User: The target is histidinol-phosphatase from Actinomycetes: MSDDRAARIGLALRLAERAGVLSKHYFEDGTLSVQTKRDGTPVTEADREIEQTMRDAVAAHFPHDGFVGEEFPDDDGDSGYTWIVDPIDGTKSFVRGVPLYANLIALQEGDEIVFGIINMPSAGIVVHAERGKGCFRNGAPVRVSDRTTLDGAYVMATWLEDWEPEVVGDLRTQGVTVRTWGDAFGYAMVACGFADAVVDYTTQPYDLAPMPVIIEEAGGRFSSLDGRRVFNGGNGIASNGLIHEALRTYVTAPLAGHQDRRGVRL

The starting nanobody is: EVQLVESGGGLVQAGGSLRLFCAASGFSVSDYGIAWLRQAPGKRREWVALIEPDGSTRYADSVKDRFTISRDNAKNTVSLQMNSLKPEDTAIYFCARLDTDFFDLWGQGTQVTVSS

Computed backbone of the complex, before any changes:
């Protein structure tokens, strides 16, 4: 079955490349579109086309694999493999002409994410990892940063409106720089050592599915905010590992009364 | 010109059989994977069956043992024999050419309606 995993990984890489071509086409048309809608309609059409294209290809090659996406109901499978995709991650960047959106693919074997891709076609970045084989950016090996303390750390956020203002202030007092270079790009930066951590308070499983293997193979740590090693806990934190617990303490400080508001808004 | 044209759709009672045909022009069906996919109203398109250039075949679980894909190189056609039809098989059926990993050529589709 390792040859079957290798074949799936090969397809995943080609799907990411194709998704990149498709999403970049919509991205370039969206910046020139006369009919841009405020509700993200052009992005929705791109999401559906890309997800359908991936589903057709996976079904043709691996008809017994499961498939989890954003736009269509999940397909159960019985092969032990599940594809988890986010056709376009970072849709607010996408509709605003910011080239930091990504195509996300994860391959799950049993309960473990064994392969993940962050493909950023307009930025020219592909980050991928297979469990046990390291993490790569555009074919070159990468690893997380070596920072051991919060002082001087760069921490990425996606939605600052999900952050309690007190947390941002507390991190600033610790010498942390918070930047909104988030979504999948934030995780790519951490894997490459250009940022020290990323924190997301509200996520869907397909937003985070590739991140455990990518971050861990780069030598970092990925968890939910409550510290469990899961991508489907509704939130996520990734780091170089060395600052993980210190950062998690600040971002989960007793502001628990506000969790309902953060858990509802995305 | 390069195209695929489906035929053979129609109305059939549950438990019945129907044979679909996909005629290719401008290329040889033996050089590509040729697949059948289907789409019911309001549902996503789903893959049904594939025949590879080497003659090997694959099927979706929902149609396995009921449907048979075959190729006639002399007529440059691919067909889908559908037996033991169920109402949930009601859909527009498309044939499509697989170019390595992706379907790059589609027919217009043919309607199959299975009445209970």
């Amino acid at each position: 079955m390792s040859d079957d995993r290798a074949a799936r990984i090969g397809l995943a890489l080609r799907l990411a490349e194709r998704a990149g071509v498709l999403s970049k086409h919509y991205f370039e048309d969206g910046t020139l579109s006369v009919q841009t809608k405020r509700d993200g309609t052009p992005v929705t059409e791109a999401d559906r086309e890309i997800e359908q294209t991936m589903r057709d290809a996976v079904a043709a090659h691996f008809p017994h694999d499961g498939f989890v996406g954003e736009e269509f109901p999940d397909d159960d499978g019985d092969s032990g493999y599940t594809w988890i995709v986010d056709p376009i991650d970072g849709t607010k960047s996408f509709v605003r002409g910011v080239p930091l959106y990504a195509n996300l693919i994860a391959l799950q074997e049993g309960d473990e994410i064994v392969f993940g891709i962050i493909n950023m076609p307009s930025a020219g970045i592909v980050v991928h990892a297979e469990r046990g084989k390291g993490c790569f950016r555009n074919g070159a090996p990468v690893r997380v940063s070596d920072r051991t303390t919060l002082d001087g750390a760069y921490v990425m956020a996606t939605w600052l409106e999900d952050w309690e203002p007190e947390v941002v202030g507390d991190l600033r007092t610790q010498g942390v720089t918070v930047r909104t270079w988030g979504d999948a790009f934030g995780y790519a930066m951490v894997a490459c050592g250009f940022a020290d951590a990323v924190v997301d308070y509200t996520t869907q499983p397909y937003d985070l599915a590739p991140m455990p293997v990518i971050i861990e193979e780069a030598g970092g740590r990925f968890s939910s905010l409550d510290g469990r090693r899961v991508f489907n806990g509704g939130n996520g934190i990734a780091s170089n590992g060395l600052i993980h617990e210190a950062l998690r303490t600040y971002v989960t400080a007793p502001l628990a009364g506000h969790q309902d508001r953060r858990g509802v808004r995305l | 010109e390069v195209q695929l044209v489906e035929s053979g759709g129609g109305l059939v009672q549950a438990g019945g059989s129907l044979r679909l045909f996909c005629a290719a022009s401008g290329f040889s069906v033996s050089d590509y994977g040729i697949a059948w996919l289907r789409q019911a109203p309001g549902k996503r398109r789903e893959w049904v069956a594939l025949i590879e250039p080497d003659g090997s075949t694959r099927y979706a679980d929902s149609v396995k043992d009921r449907f048979t894909i075959s190729r006639d190189n002399a007529k440059n056609t691919v067909s889908l024999q559908m037996n033991s039809l169920k109402p949930e098989d009601t859909a527009i059926y498309f044939c499509a050419r697989l170019d390595t990993d992706f379907f790059d050529l589609w027919g217009q589709g043919t309607q199959v309606t299975v009445s209970s």

How does it sit on the target?

Model: The structures and binding effects here are all computed, not measured. Numbering runs sequentially along each chain, without an antibody scheme.

In the binder's CDR3 loop, Asp101 forms a salt bridge with target Arg14, Phe102 rests on target Leu15, Arg18 and Thr53, and Phe103 lies against target Asp56 and Ala60. In CDR2, Arg58 hydrogen-bonds to the backbone of target Ala60. The framework joins in: Arg44 and Arg45 pair with target Asp75 and Asp56 respectively, while Trp47 covers target Ala59, Ala60 and Pro63.

User: How would binding shift if the binder took on Phe102→Leu?

Model: It would probably strengthen. Leucine keeps the contacts with target Leu15 and Arg18 but gives up Thr53, and the backbone hydrogen bond to target His61 passes from binder Thr100 to Asp101. A smaller hydrophobic side chain may let the loop settle better. This mutant becomes the running best.

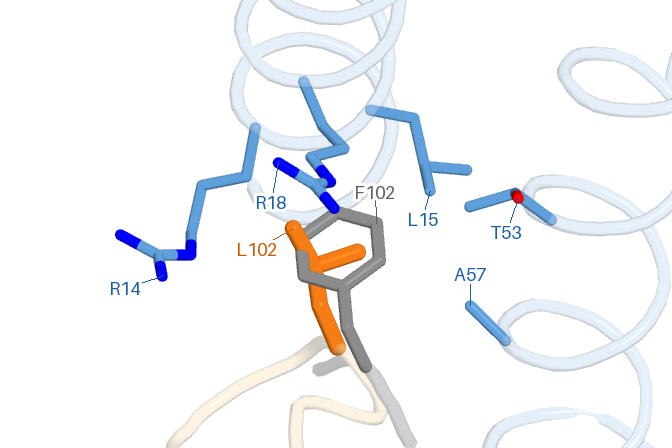
Phe102→Leu beside target Leu15, Arg18 and Thr53, with the old side chain gray, the new one orange and target residues blue. Only one of the repeated predictions is pictured each time, with dashes for its possible hydrogen bonds; the discussion ignores those that don't recur across predictions.

User: Is Asp101→Asn/Phe103→Asn bad news for binding?

Model: Yes, predicted binding suffers badly, and the mutant has no reliable placement. It removes both the charge paired with target Arg14 and the ring against target Asp56 and Ala60, so either change could be responsible.

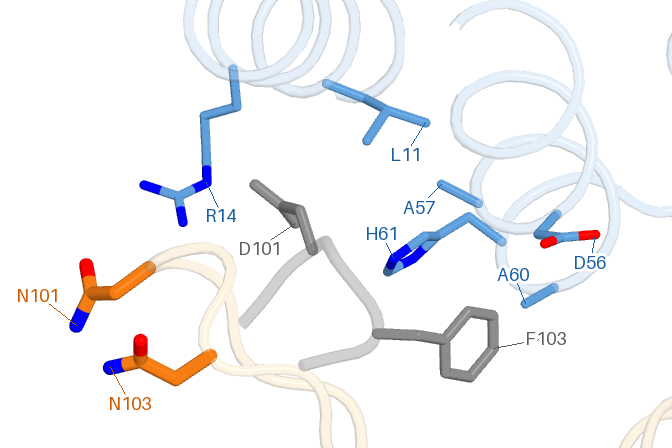
Asp101→Asn/Phe103→Asn laid onto the earlier design's pose, near target Arg14, Asp56 and Ala60.

User: Is Leu98→Gln/Leu102→Tyr an upgrade or a downgrade?

Model: A large predicted downgrade. In CDR3, Leu98 only grazes target His61, whereas glutamine hydrogen-bonds to it. Tyr102 keeps target Arg18 but loses Leu15. The new bond may not repay poorer hydrophobic packing, though the two changes cannot be separated.

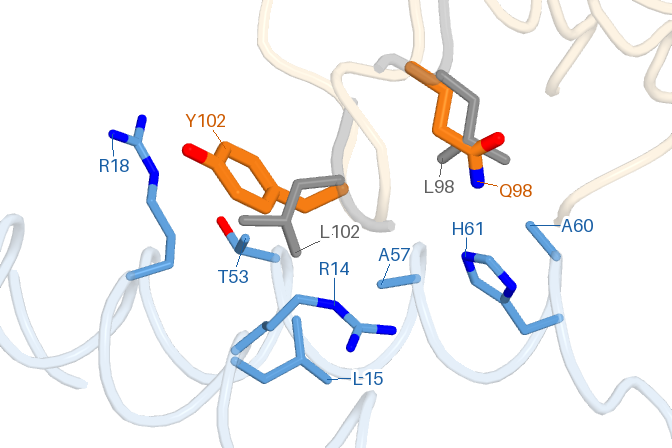
Leu98→Gln/Leu102→Tyr with target Leu15, Arg18 and His61.

User: Is binding worse or better with Asp101→Leu?

Model: Worse, by prediction. Leucine still touches target Leu11 and Arg14 and keeps the backbone bond to target His61. The salt bridge to Arg14 disappears, which plausibly explains the cost in this version of the loop.

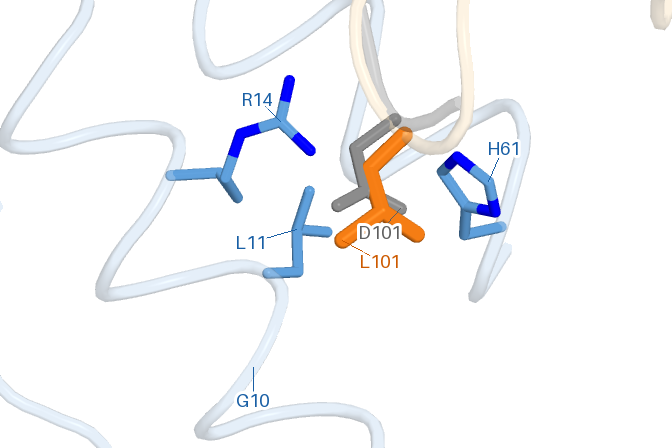
Asp101→Leu with target Leu11, Arg14 and His61.

User: Does Leu98→Ala compromise binding relative to the running best?

Model: Yes, modelled binding drops sharply. The light touch on target His61 goes, as does binder Arg45's backbone bond to target Gln52, although binder Asp101 and Trp106 gain packing on target His61 and Asp56 respectively. Leu98's own contact hardly explains this; it may support the loop's shape.

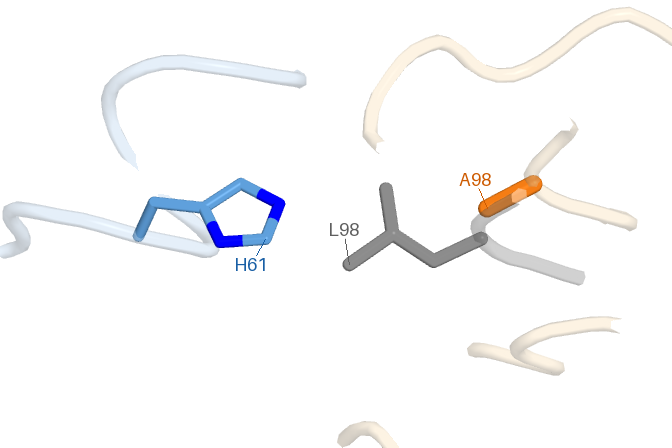
Leu98→Ala beside target His61.

User: How would binding shift with Tyr59→Phe/Phe103→Leu?

Model: It would likely weaken greatly, and no dependable pose emerges. Tyr59, in CDR2, only brushes target Pro63, while Phe103 lies against target Asp56 and Ala60. Leucine may cover that helix less well than a flat ring, but the missing Tyr59 hydroxyl could also matter.

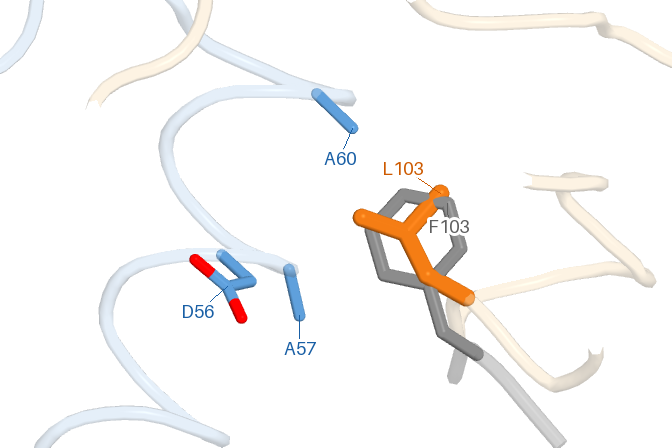
Phe103→Leu with target Asp56, Ala57 and Ala60.

User: Is Thr100→Lys bad news for binding?

Model: No, good news: predicted binding rises. Threonine only skims target Arg14 and His61, whereas lysine packs against Arg14 and makes a backbone hydrogen bond with it. Binder Asp101 also trades packing on target Leu11 for His61. Since lysine and arginine are both positive, the gain probably reflects packing and backbone position. This is the new running best.

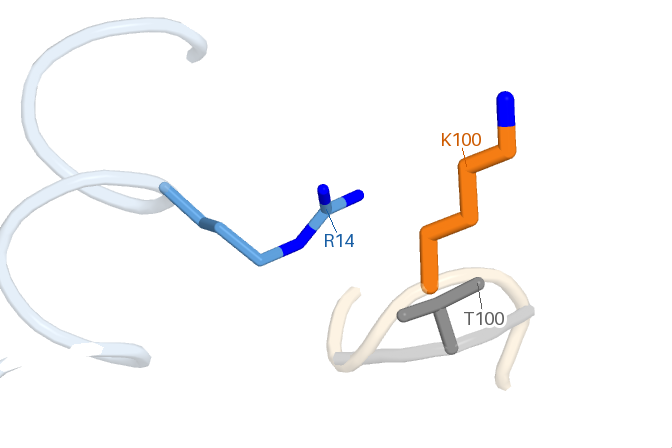
Thr100→Lys beside target Arg14.

User: Is Ser30→Gly/Asp101→Leu an upgrade or a downgrade?

Model: A predicted upgrade, and both changes carry forward. Position 30, in CDR1, has no stable target contact before or after. Leu101 gives up the salt bridge and packing with target Arg14, gains target Leu11 and holds on to target His61, while binder Leu102 picks up Arg14. Asp101→Leu fares worse in the earlier loop, so Lys100, Gly30 or both may account for the difference.

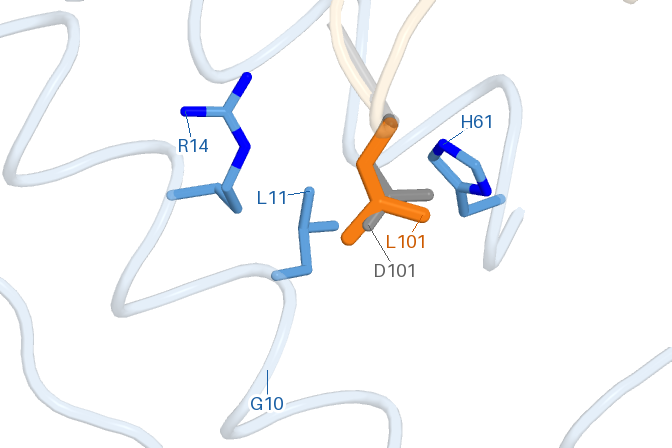
Asp101→Leu among target Gly10, Leu11, Arg14 and His61.

User: Is binding worse or better with Lys100→Ile?

Model: It is predicted to be much worse. The backbone bond to target Arg14 gives way to faint contact with Arg14 and His61, and binder Leu101 stops packing against target His61. Isoleucine branches next to the backbone, as threonine does, which may hinder the loop's fit.

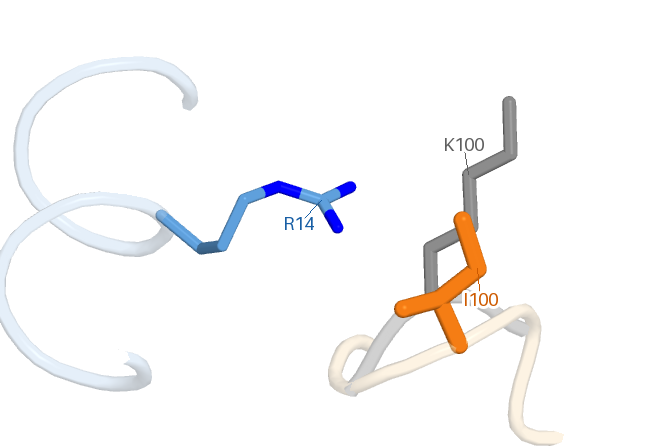
Lys100→Ile beside target Arg14.

User: Does Lys100→Tyr compromise binding?

Model: Yes, computed binding falls, though less steeply. Tyrosine just grazes target Arg14, and again the backbone bond and binder Leu101's packing on target His61 vanish. Bulk alone apparently cannot replace lysine's flexible chain.

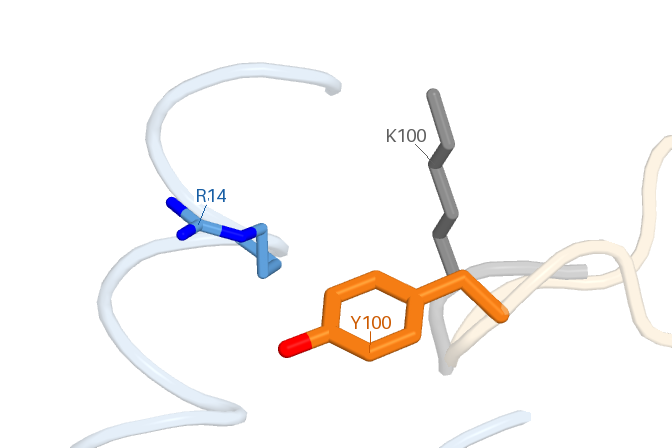
Lys100→Tyr beside target Arg14.

User: How would binding shift with Leu98→Gln/Phe103→Ile?

Model: It would likely weaken a great deal. The mutant cannot be placed with confidence, so its contacts are unknown. A polar residue near target His61, the missing ring over target Asp56 and Ala60, or both could be the cause.

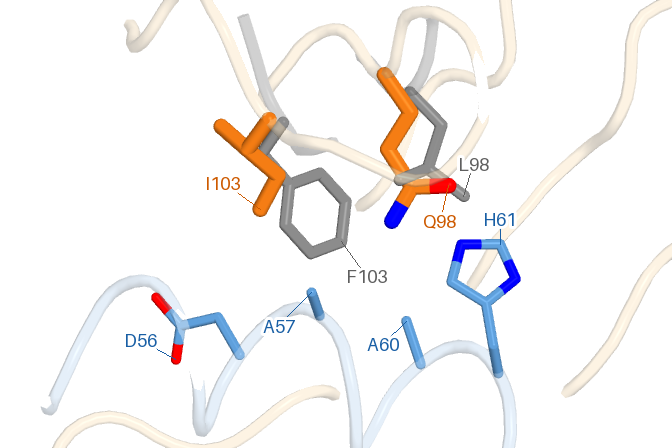
Leu98→Gln/Phe103→Ile with target Asp56, Ala60 and His61.

User: Is Leu102→Ile bad news?

Model: No, it's neutral news: expected binding is about the same. Isoleucine retains target Arg14 and Arg18 but loses Leu15, suggesting that a similarly sized hydrophobic group along the arginines' carbon chains is enough. The running best keeps Leu102.

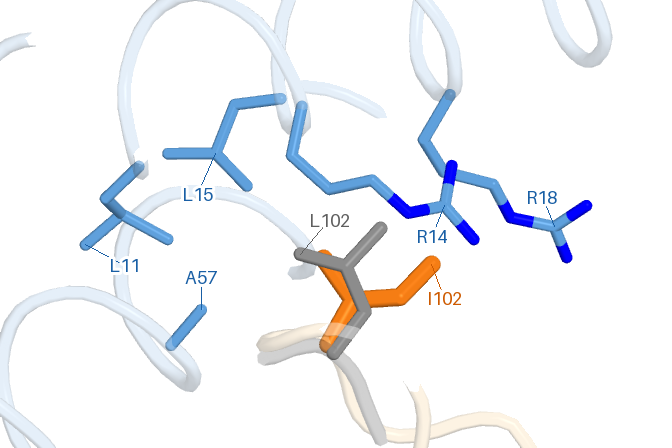
Leu102→Ile with target Arg14, Leu15 and Arg18.

User: Is Leu101→Arg an upgrade or a downgrade?

Model: A steep predicted downgrade, with no trustworthy pose. Leucine sits against target Leu11 and His61. Arginine would bring a long, positive side chain close to target Arg14, so repulsion or crowding is plausible.

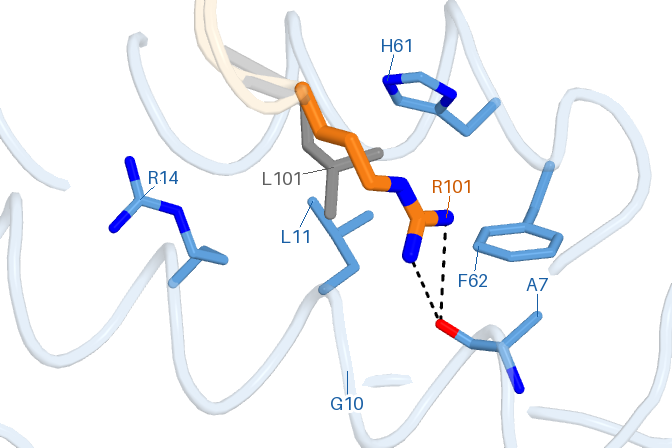
Leu101→Arg with target Leu11, Arg14 and His61.

User: Is binding worse or better with Arg58→Tyr?

Model: Far worse in the prediction, and the binder's placement becomes uncertain. Arg58 hydrogen-bonds to the backbone of target Ala60, near a helix end. A rigid, neutral ring probably cannot match its reach and bonding geometry.

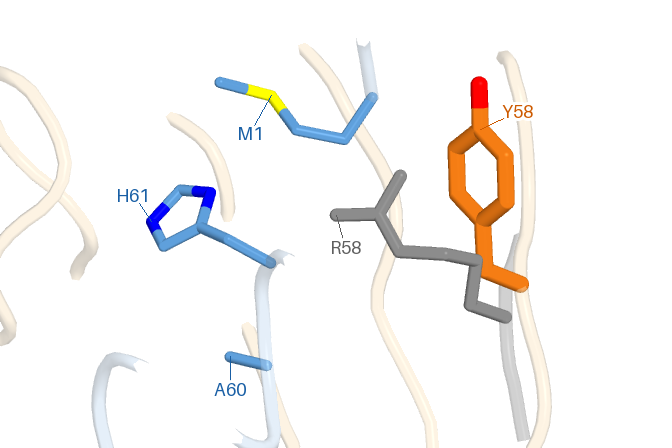
Arg58→Tyr with target Ala60 and His61.

User: Does Arg58→Lys/Phe103→Tyr compromise binding?

Model: Yes, modelled binding falls severely, leaving no convincing pose. Lysine keeps the charge but may miss the backbone of target Ala60, and tyrosine adds a hydroxyl that may not fit near target Asp56 and Ala60. Neither can be blamed alone.

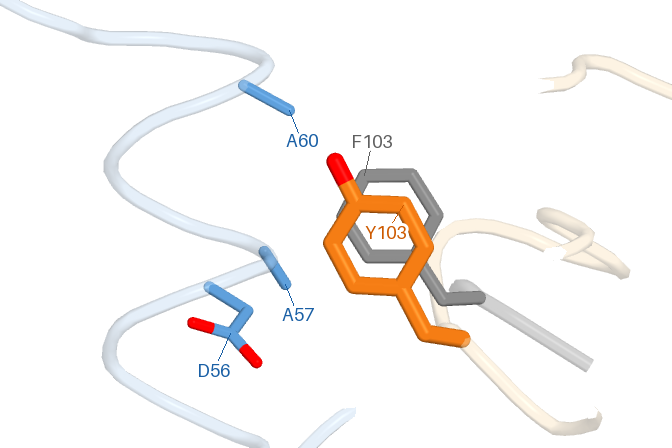
Phe103→Tyr with target Asp56, Ala57 and Ala60.

User: How would binding shift with Leu101→Gln?

Model: It would likely weaken. Glutamine preserves the contacts with target Leu11 and His61 and adds packing and a hydrogen bond with target Arg14. However, binder Lys100 loses its backbone bond to that arginine. Exchanging one bond for another may not cover the cost of taking an amide out of water.

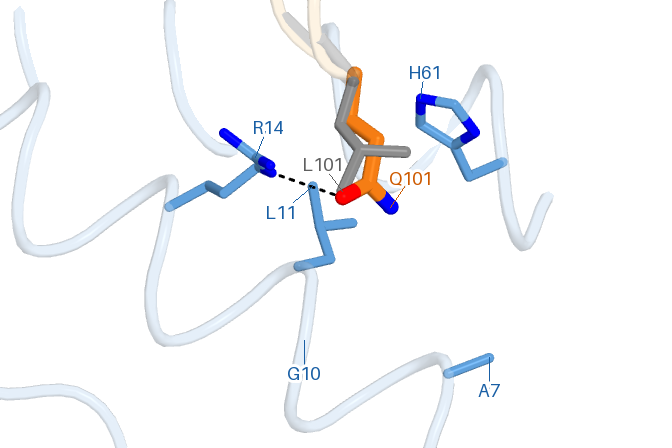
Leu101→Gln with target Leu11, Arg14 and His61.

User: Is Leu101→Ile bad news for binding?

Model: Yes, predicted binding suffers heavily, and no clear pose remains. Isoleucine is similarly hydrophobic, so shape is the likely issue: branching nearer the backbone may disturb the fit against target Leu11 and His61.

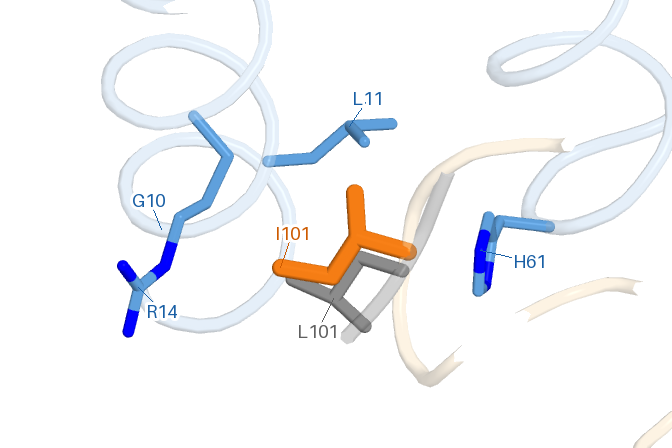
Leu101→Ile with target Leu11, Arg14 and His61.

User: Which design is best overall?

Model: The one carrying Ser30→Gly/Thr100→Lys/Asp101→Leu/Phe102→Leu. It is predicted to bind far better than the start, with a confidently modelled interface.

Its sequence is: EVQLVESGGGLVQAGGSLRLFCAASGFSVGDYGIAWLRQAPGKRREWVALIEPDGSTRYADSVKDRFTISRDNAKNTVSLQMNSLKPEDTAIYFCARLDKLLFDLWGQGTQVTVSS

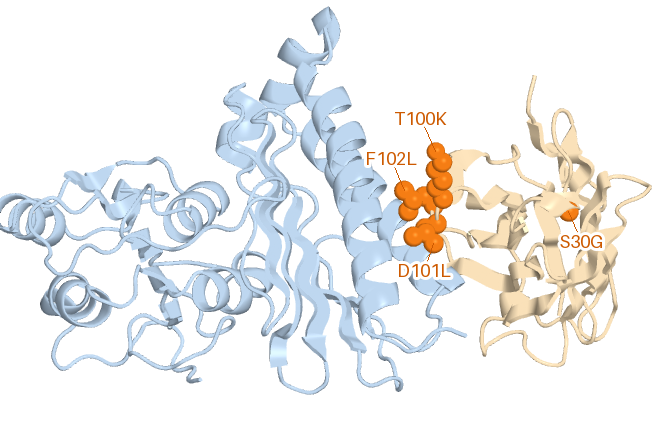
The whole final complex, with the target pale blue, the binder pale orange and side chains that differ from the start as orange spheres.

User: What does this target want from a binder?

Model: The predictions favor a CDR3 shaped closely to the target's helices. That means flexible Lys100 at target Arg14, Leu101 against target Leu11 and His61, and leucine or isoleucine at 102 along target Arg14 and Arg18. Leu101's advantage appears only alongside binder Lys100 and Gly30.

They also favor keeping Arg58 for its bond to target Ala60, Leu98 as a likely loop support, and Phe103 over target Asp56 and Ala60, although Phe103 is never changed alone. Framework Leu37, Arg44, Arg45 and Trp47 supply packing and salt bridges, with alternatives untested.

They disfavor isoleucine or tyrosine at binder position 100, arginine, glutamine or isoleucine at 101, alanine at 98 and tyrosine at 58. Here, fit seems to count for more than an added hydrogen bond.